The binder covers a surface of an ASCH domain-containing protein from Pyramidobacter that runs from exposed strands and their loops across an aromatic patch to a region rich in glutamate. Nothing here has been assayed: all structures and effects on binding are a model's predictions.

Target sequence: MKALSVRQPYAWFIESGEKEVEYRTWKTDYRGDLLICASTNREPGIVEEFGVEGMKQCPAGVAVCVATLADIQPTEGIWGWILKNPRPVEYFPVKGKLHLFEVDDGLIRFSERRCKTPTELEQEPEFD

The starting design is a three-helix minibinder of 93 residues: KKVKLTKREKRKLAKGIRDVIEYFESGGRVSKKEFVDGLQAIMYVLLVIARKIAKVYGLSEEEYEELKQGLYNMMVKFLEELAKMRAEYEASQ

Co-folded model of the target and the binder:
């Protein structure tokens, strides 16, 4: 399966369905299922924003879900990748590569895991 | 009621906006990669805003999806305006 490396928490946002557009400097003619792999580096501040439960949703260095690459839209010299129908997979280690790379289909097992979403873990808003 | 951003969210948004704007300014100080990273940061904070609005105002799932689409459309129009301003400036050189 073609795979794409994505930094956490963005991979979690894709898995949850909250993030539908992934921006890249490059495009592909490929359309179809894409294995989303969490890169080894995370954005800072995940615990601060979503607590320890949110960090548990943000493993690094593993495959996390399959999403359908439905379209790529140009936006001012960069590319918006339109991702649909995210489906969690059992975590397994993946060494990411630049651009699209191949992962053996035999490693991919769809999970019954229910992803706790960023919306479900959002801290209560402050009021003035 | 008001929707508030954390200090980290505000800094992430401010840096993202700066990098996006500077990408369309002359001088080549912001790379295409930095532009994409800045845009991703903006989109992250827009999604945070959408979630906070949905919670504060009790939006239905359909209303929440419409809000997200509106924020994406607003960002696209913002980028289009920056590109237009850059093109007009370069045409005047």

Mutated residues are always the binder's, and the partners they touch are the target's. Each mutant is made from the running best and compared with it.

Glu9 in helix 1 lies near the target's Glu49 and Glu122, while Glu61 in helix 3 has no steady partner. Gain, loss or no change from Glu9 to Gln with Glu61 to Asp?

A predicted gain, and both mutations carry forward. Gln9 hydrogen-bonds to Glu49, probably replacing repulsion between acids with a favorable contact.

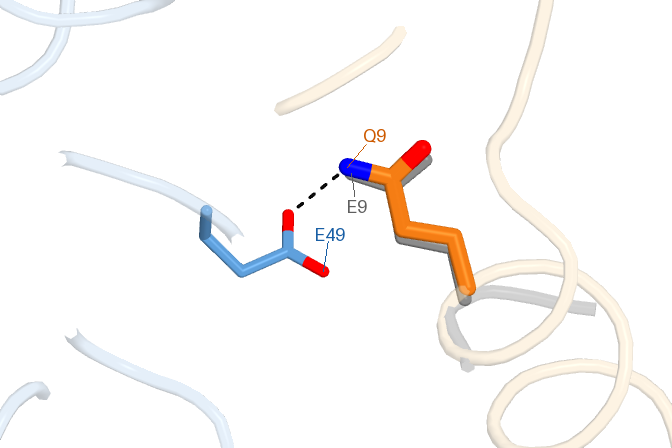
Glu9 to Gln beside target Glu49, with the old side chain gray, the new one orange and target residues blue. Throughout, dashed lines are the polar contacts of just the one model drawn; only those that persist from model to model count as bonds in the text.

Binder Tyr23 in helix 1 grazes Glu76, and Lys33 in helix 2 grazes Thr25. True or false: with Tyr23 to Phe and Lys33 to Arg, the binder no longer binds as well as the running best?

True, it is predicted to bind less well. Both light contacts persist, leaving the loss without a clear explanation.

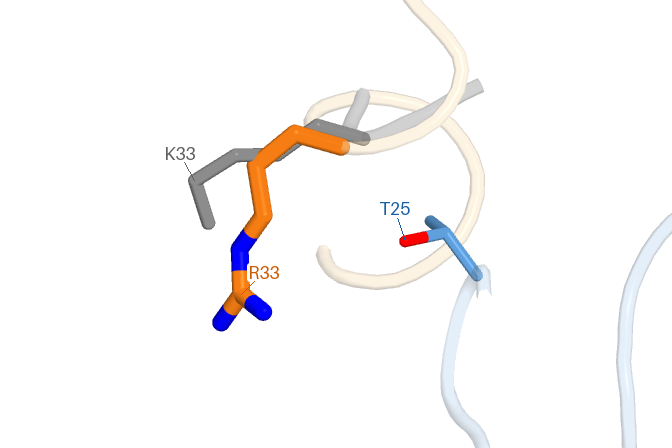
Lys33 to Arg beside target Thr25.

In helix 3, Tyr64 hydrogen-bonds to Glu18 and Ala83 rests against Glu76. What do Tyr64 to Ser and Ala83 to Arg do to binding?

They greatly impair predicted binding. The mutant cannot be placed reliably on the target, so its contacts offer no explanation.

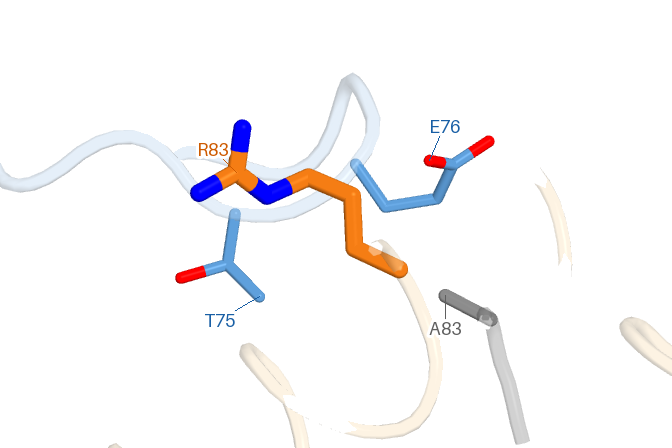
Ala83 to Arg with target Thr75 and Glu76.

In helix 2, Val36 sits against target Tyr23, Arg24, Thr25 and Ile78, and Met43 brushes that same tyrosine. Gain, loss or no change from Val36 to Ala with Met43 to Gln?

A computed gain, and both are kept. Ala36 touches the target only lightly, while Gln43 hydrogen-bonds to Lys19 and the Val21 backbone. Binder Tyr23 also gains a bond to the Glu76 backbone. Less crowding, better polar pairing or both may be responsible.

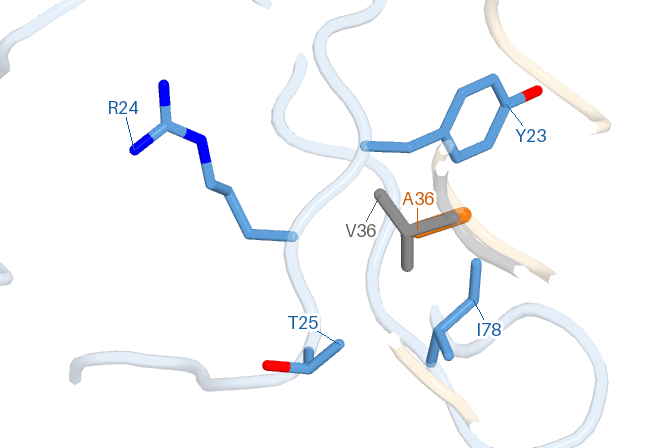
Val36 to Ala among target Tyr23, Arg24, Thr25 and Ile78.

Lys7 has no steady partner, and Lys33 just reaches Thr25. True or false: Lys7 to Ser with Lys33 to Pro weakens binding?

True, by prediction. Pro33 settles against Thr25, but neighboring binder Lys32 loses its packing with Thr25 and Gly77. Proline may distort this part of helix 2.

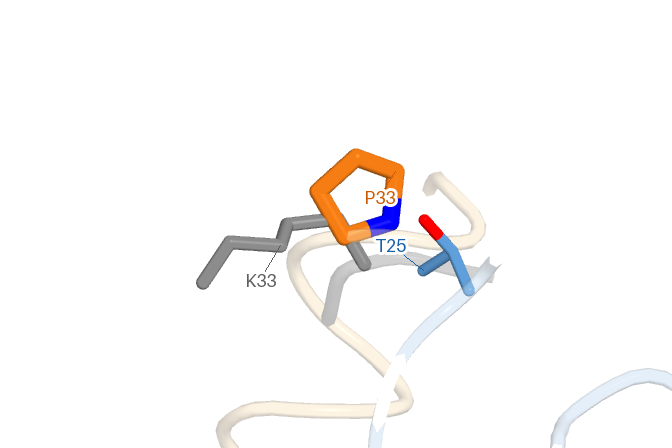
Lys33 to Pro beside target Thr25.

Phe24 and Phe35 lean on Glu76, Phe35 also meets Ile78, and Lys33 skims Thr25. How do Phe24 to His, Lys33 to Phe and Phe35 to Ile affect binding?

They sharply impair modelled binding. His24 scarcely reaches Glu76, Ile35 retains only Ile78, and Phe33 still skims Thr25. Backbone bonds to target Glu76 and Gly77 vanish, suggesting that the original rings help seat this loop.

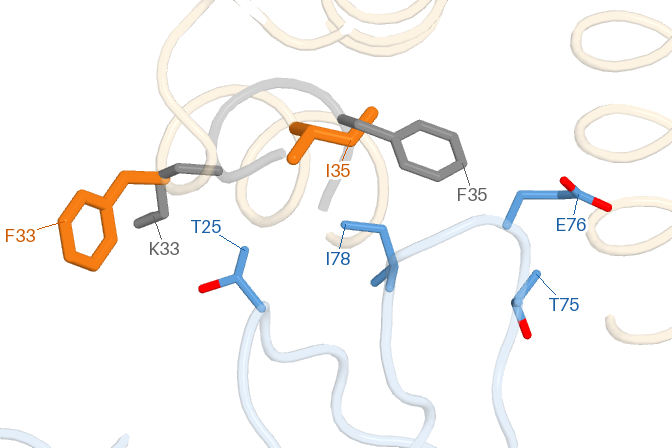
Phe35 to Ile and Lys33 to Phe with target Thr25, Thr75, Glu76 and Ile78.

Val48 lightly touches Glu49 and Glu122. Arg51 forms salt bridges with both and with Glu18, and lies against Phe50, Pro118 and Thr119. Gain, loss or no change from Val48 to Ala with Arg51 to Asp?

A predicted loss. Asp51 hydrogen-bonds to Thr119 but gives up the salt bridges and brings negative charge near Glu122. Charge reversal is a likely cause, though the smaller Ala48 may contribute.

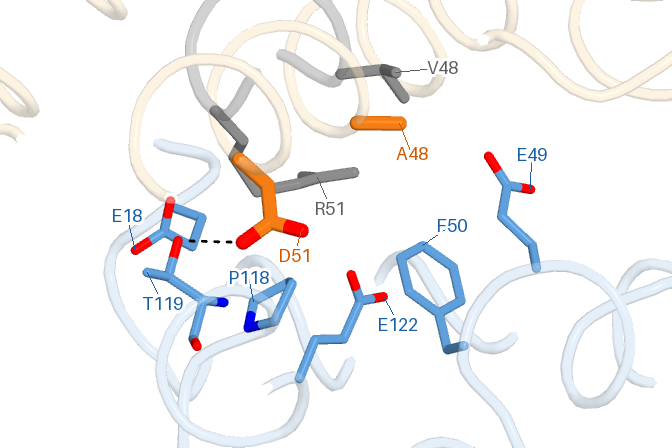
Arg51 to Asp and Val48 to Ala with target Glu18, Glu49, Phe50, Pro118, Thr119 and Glu122.

In helix 3, Lys68 brushes Gly17 and Glu18, and Glu80 brushes Glu76. True or false: with Lys68 to Ala and Glu80 to Val, binding falls short of the running best?

True, weaker binding is expected. The binder sits differently, with Ala68 near Thr25 and Val80 near Pro44 and Gly45. The original charges may help orient it.

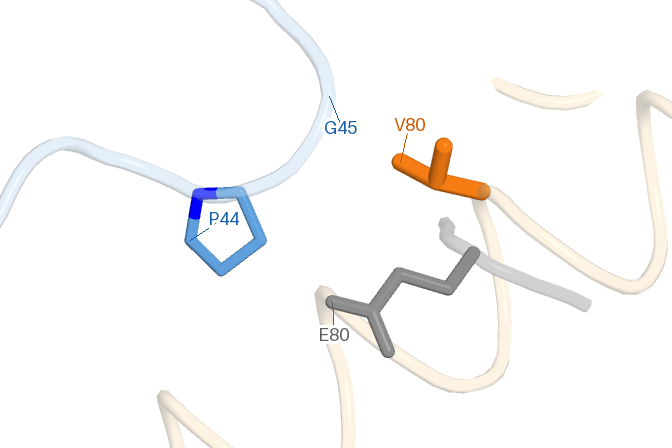
Glu80 to Val near target Pro44 and Gly45, with the old binder laid onto the new pose.

Tyr72 rests on Val21, while Leu79 grazes Thr75 and Glu76. What do Tyr72 to Ile and Leu79 to Lys do to binding?

They impair computed binding. Lys79 lies against Thr75, but Ile72 has no lasting contact, perhaps because it lacks the ring's reach.

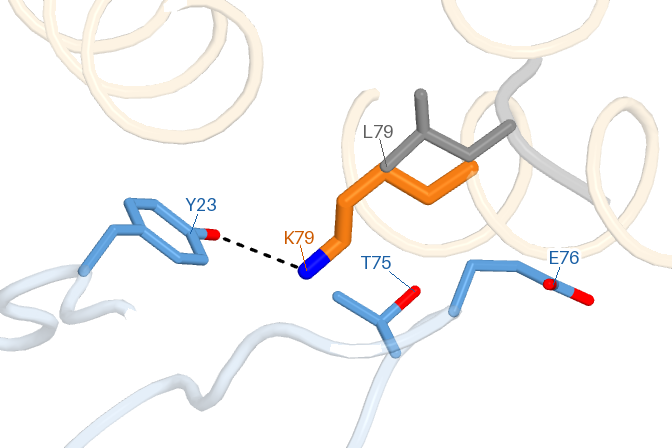
Leu79 to Lys with target Tyr23, Thr75 and Glu76.

Phe35 contacts Glu76 and Ile78, Gln40 meets Tyr10 and bonds to Lys19, and Tyr64 now bonds to Thr119. Gain, loss or no change from Phe35 to Lys, Gln40 to Trp and Tyr64 to Ile?

A large predicted loss, with no dependable placement of the binder. A buried charge at 35 or a bulky ring at 40 could be responsible, but the mutations cannot be separated.

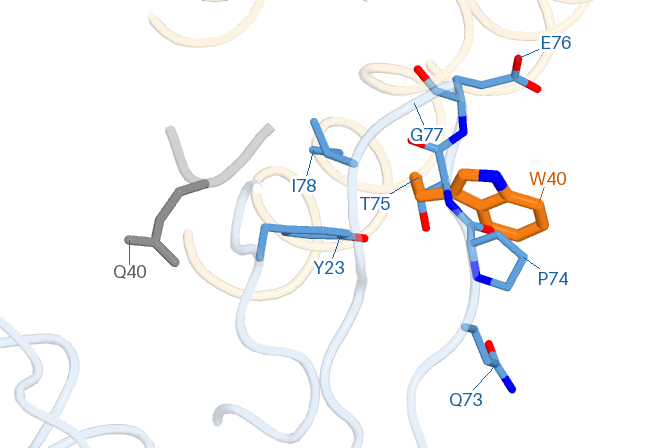
Gln40 to Trp with target Tyr23 and Gln73 through Ile78, the mutant laid onto the earlier design's pose.

Leu39 presses on target Tyr23, while Lys55 bonds to the Thr119 backbone and pairs with Glu122. True or false: Leu39 to Ala with Lys55 to Gln makes a weaker binder?

True, according to the model. Ala39 and Gln55 make only glancing contacts, so reduced packing and the missing salt bridge may both matter.

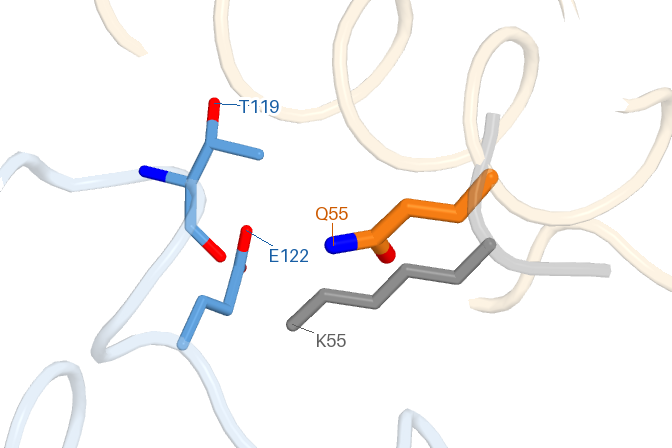
Lys55 to Gln beside target Thr119 and Glu122.

Gln40 touches Tyr10 and bonds to Lys19, whereas Met85 has no steady partner. How do Gln40 to Asn and Met85 to Glu affect binding?

They enhance predicted binding, and this mutant becomes the running best. Asn40 keeps the Lys19 bond, nestles against target Tyr23 and bonds to its backbone. Glu85 finds no partner, so the shorter amide's fit is the likelier cause.

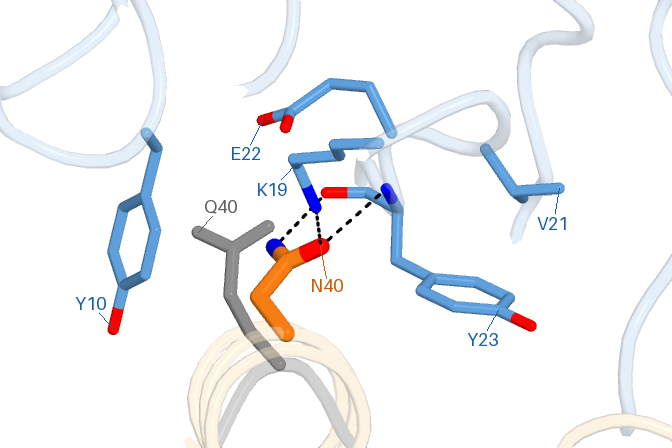
Gln40 to Asn with target Tyr10, Lys19, Val21, Glu22 and Tyr23.

Ala36 and Leu39 both lie against target Tyr23. Gain, loss or no change from Ala36 to Ile with Leu39 to Val?

A large computed loss. Both reach more target residues, including Ile78, yet the binder's backbone bonds to target Glu76 and Gly77 disappear. These beta-branched side chains may prop the loop away or suit the helix poorly.

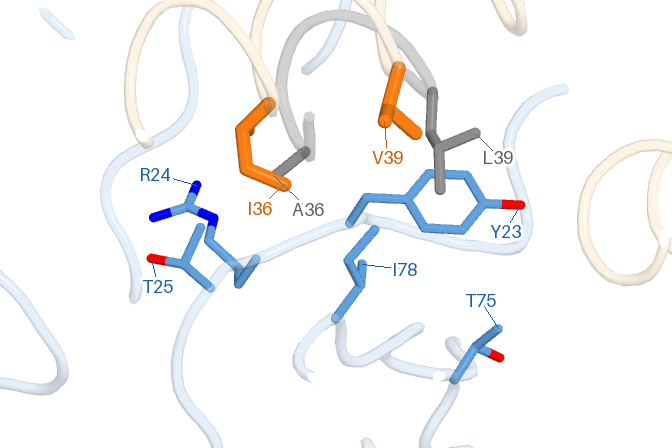
Ala36 to Ile and Leu39 to Val with target Tyr23, Arg24, Thr25, Thr75 and Ile78.

Lys32 lies along Thr25, Gly77 and Ile78 and bonds to the Gly77 backbone. Asn40 bonds to Lys19 and the backbone of target Tyr23. True or false: Lys32 to Ala with Asn40 to Gln reduces binding?

True, predicted binding is far weaker. Ala32 retains only Thr25, and Gln40 returns to Tyr10 and Lys19. Each gives up a bond to the target's backbone, which probably loosens helix 2.

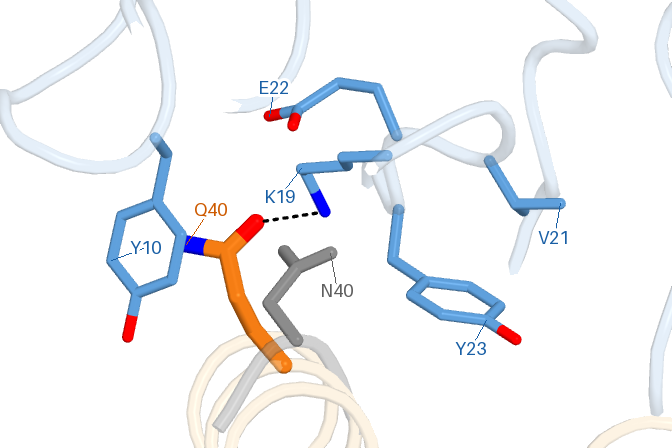
Asn40 to Gln with target Tyr10, Lys19, Val21, Glu22 and Tyr23.

Lys4, in the opening loop, forms a salt bridge with Asp128, and Ala36 meets target Tyr23. What do Lys4 to Phe and Ala36 to Pro do to binding?

They severely impair modelled binding, and no trustworthy arrangement emerges. Phenylalanine cannot form the salt bridge and proline may disrupt helix 2, but neither effect is isolated.

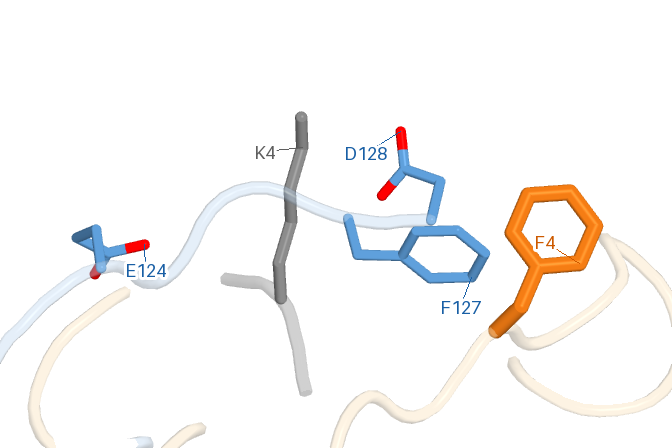
Lys4 to Phe near target Glu124, Phe127 and Asp128, the mutant laid onto the earlier design's pose.

Gln43 bonds to Lys19 and the Val21 backbone, while Tyr44 sits on Pro9, Tyr10 and Phe13 and bonds to Glu49. Gain, loss or no change from Gln43 to Met with Tyr44 to Trp?

A large expected loss. Met43 trades its hydrogen bonds for packing. Trp44 also reaches Glu43 and Phe50, but binder Arg8 and Lys12 lose their salt bridges to target Glu48 and Glu43. The added packing apparently cannot replace these polar links.

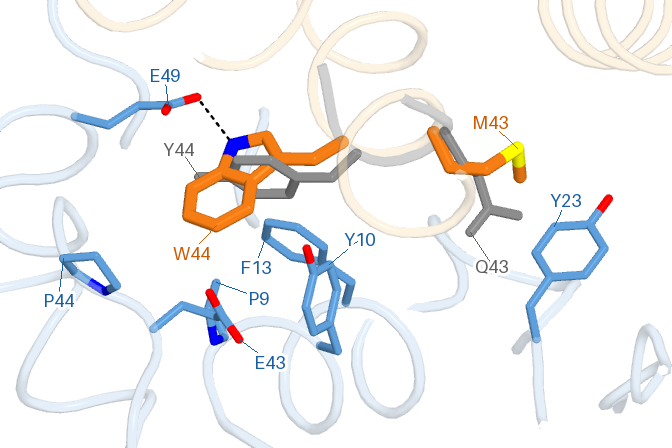
Tyr44 to Trp and Gln43 to Met with target Pro9, Tyr10, Phe13, Tyr23, Glu43, Pro44 and Glu49.

Gly38 has no steady partner, Val48 grazes Glu122, and Tyr64 bonds to Glu18. True or false: with Gly38 to Ala, Val48 to Ile and Tyr64 to Lys, the binder no longer binds as well?

False; it is predicted to bind better, and all three are kept. Ile48 fits against Glu49 and Phe50, and Lys64 against Thr119. Ala38 stays clear of the target but may steady helix 2. Any of these could contribute.

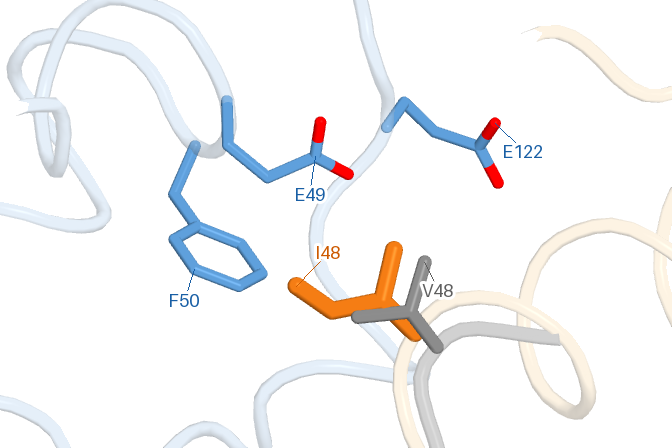
Val48 to Ile with target Glu49, Phe50 and Glu122.

Binder Tyr23 rests on Glu76 and bonds to its backbone, and Lys52 pairs with Glu49. How do Tyr23 to Thr and Lys52 to Ile affect binding?

They impair predicted binding. Thr23 loses touch with the target, Ile52 merely brushes Gln123, and binder Lys32 releases Gly77. The looser loop and lost salt bridge may share the cost.

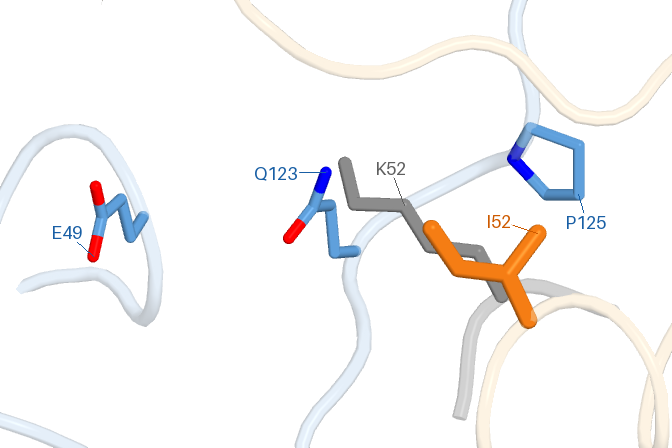
Lys52 to Ile with target Glu49, Gln123 and Pro125.

The best design overall is the mutant that adds Ala38, Ile48 and Lys64 to the retained Gln9, Asp61, Ala36, Gln43, Asn40 and Glu85. It is predicted to bind far better than the start, with a confidently modelled interface.

Final sequence: KKVKLTKRQKRKLAKGIRDVIEYFESGGRVSKKEFADALNAIQYVLLIIARKIAKVYGLSDEEKEELKQGLYNMMVKFLEELAKERAEYEASQ

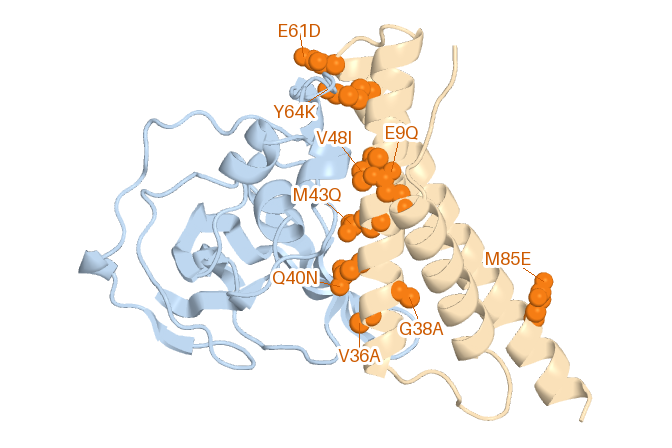
The final complex, with the target pale blue, the binder pale orange and side chains that differ from the start as orange spheres.

The predictions favor an interface carried by helix 2, although mutations always come in groups, so individual preferences are inferred. Along the target's Lys19 to Tyr23 stretch, they favor a small Ala36, a nonpolar Leu39 and the hydrogen-bonding amides Asn40 and Gln43. Binder Tyr44, Leu47 and Ile48 cover the aromatic patch of target Tyr10, Phe13 and Phe50. Binder Tyr23, Phe24, Lys32 and Phe35 hold the target's Glu76 to Ile78 segment through packing and bonds to its backbone, while binder Tyr72 reaches target Val21.

Facing the target's glutamates, the model prefers a neutral Gln9 and positive Arg8, Lys12, Arg51 and Lys52. It disfavors acids at binder positions 9 and 51, proline in helix 2, and extra bulk at 36, 40 or 44, especially where more packing comes at the price of hydrogen bonds to the target's backbone.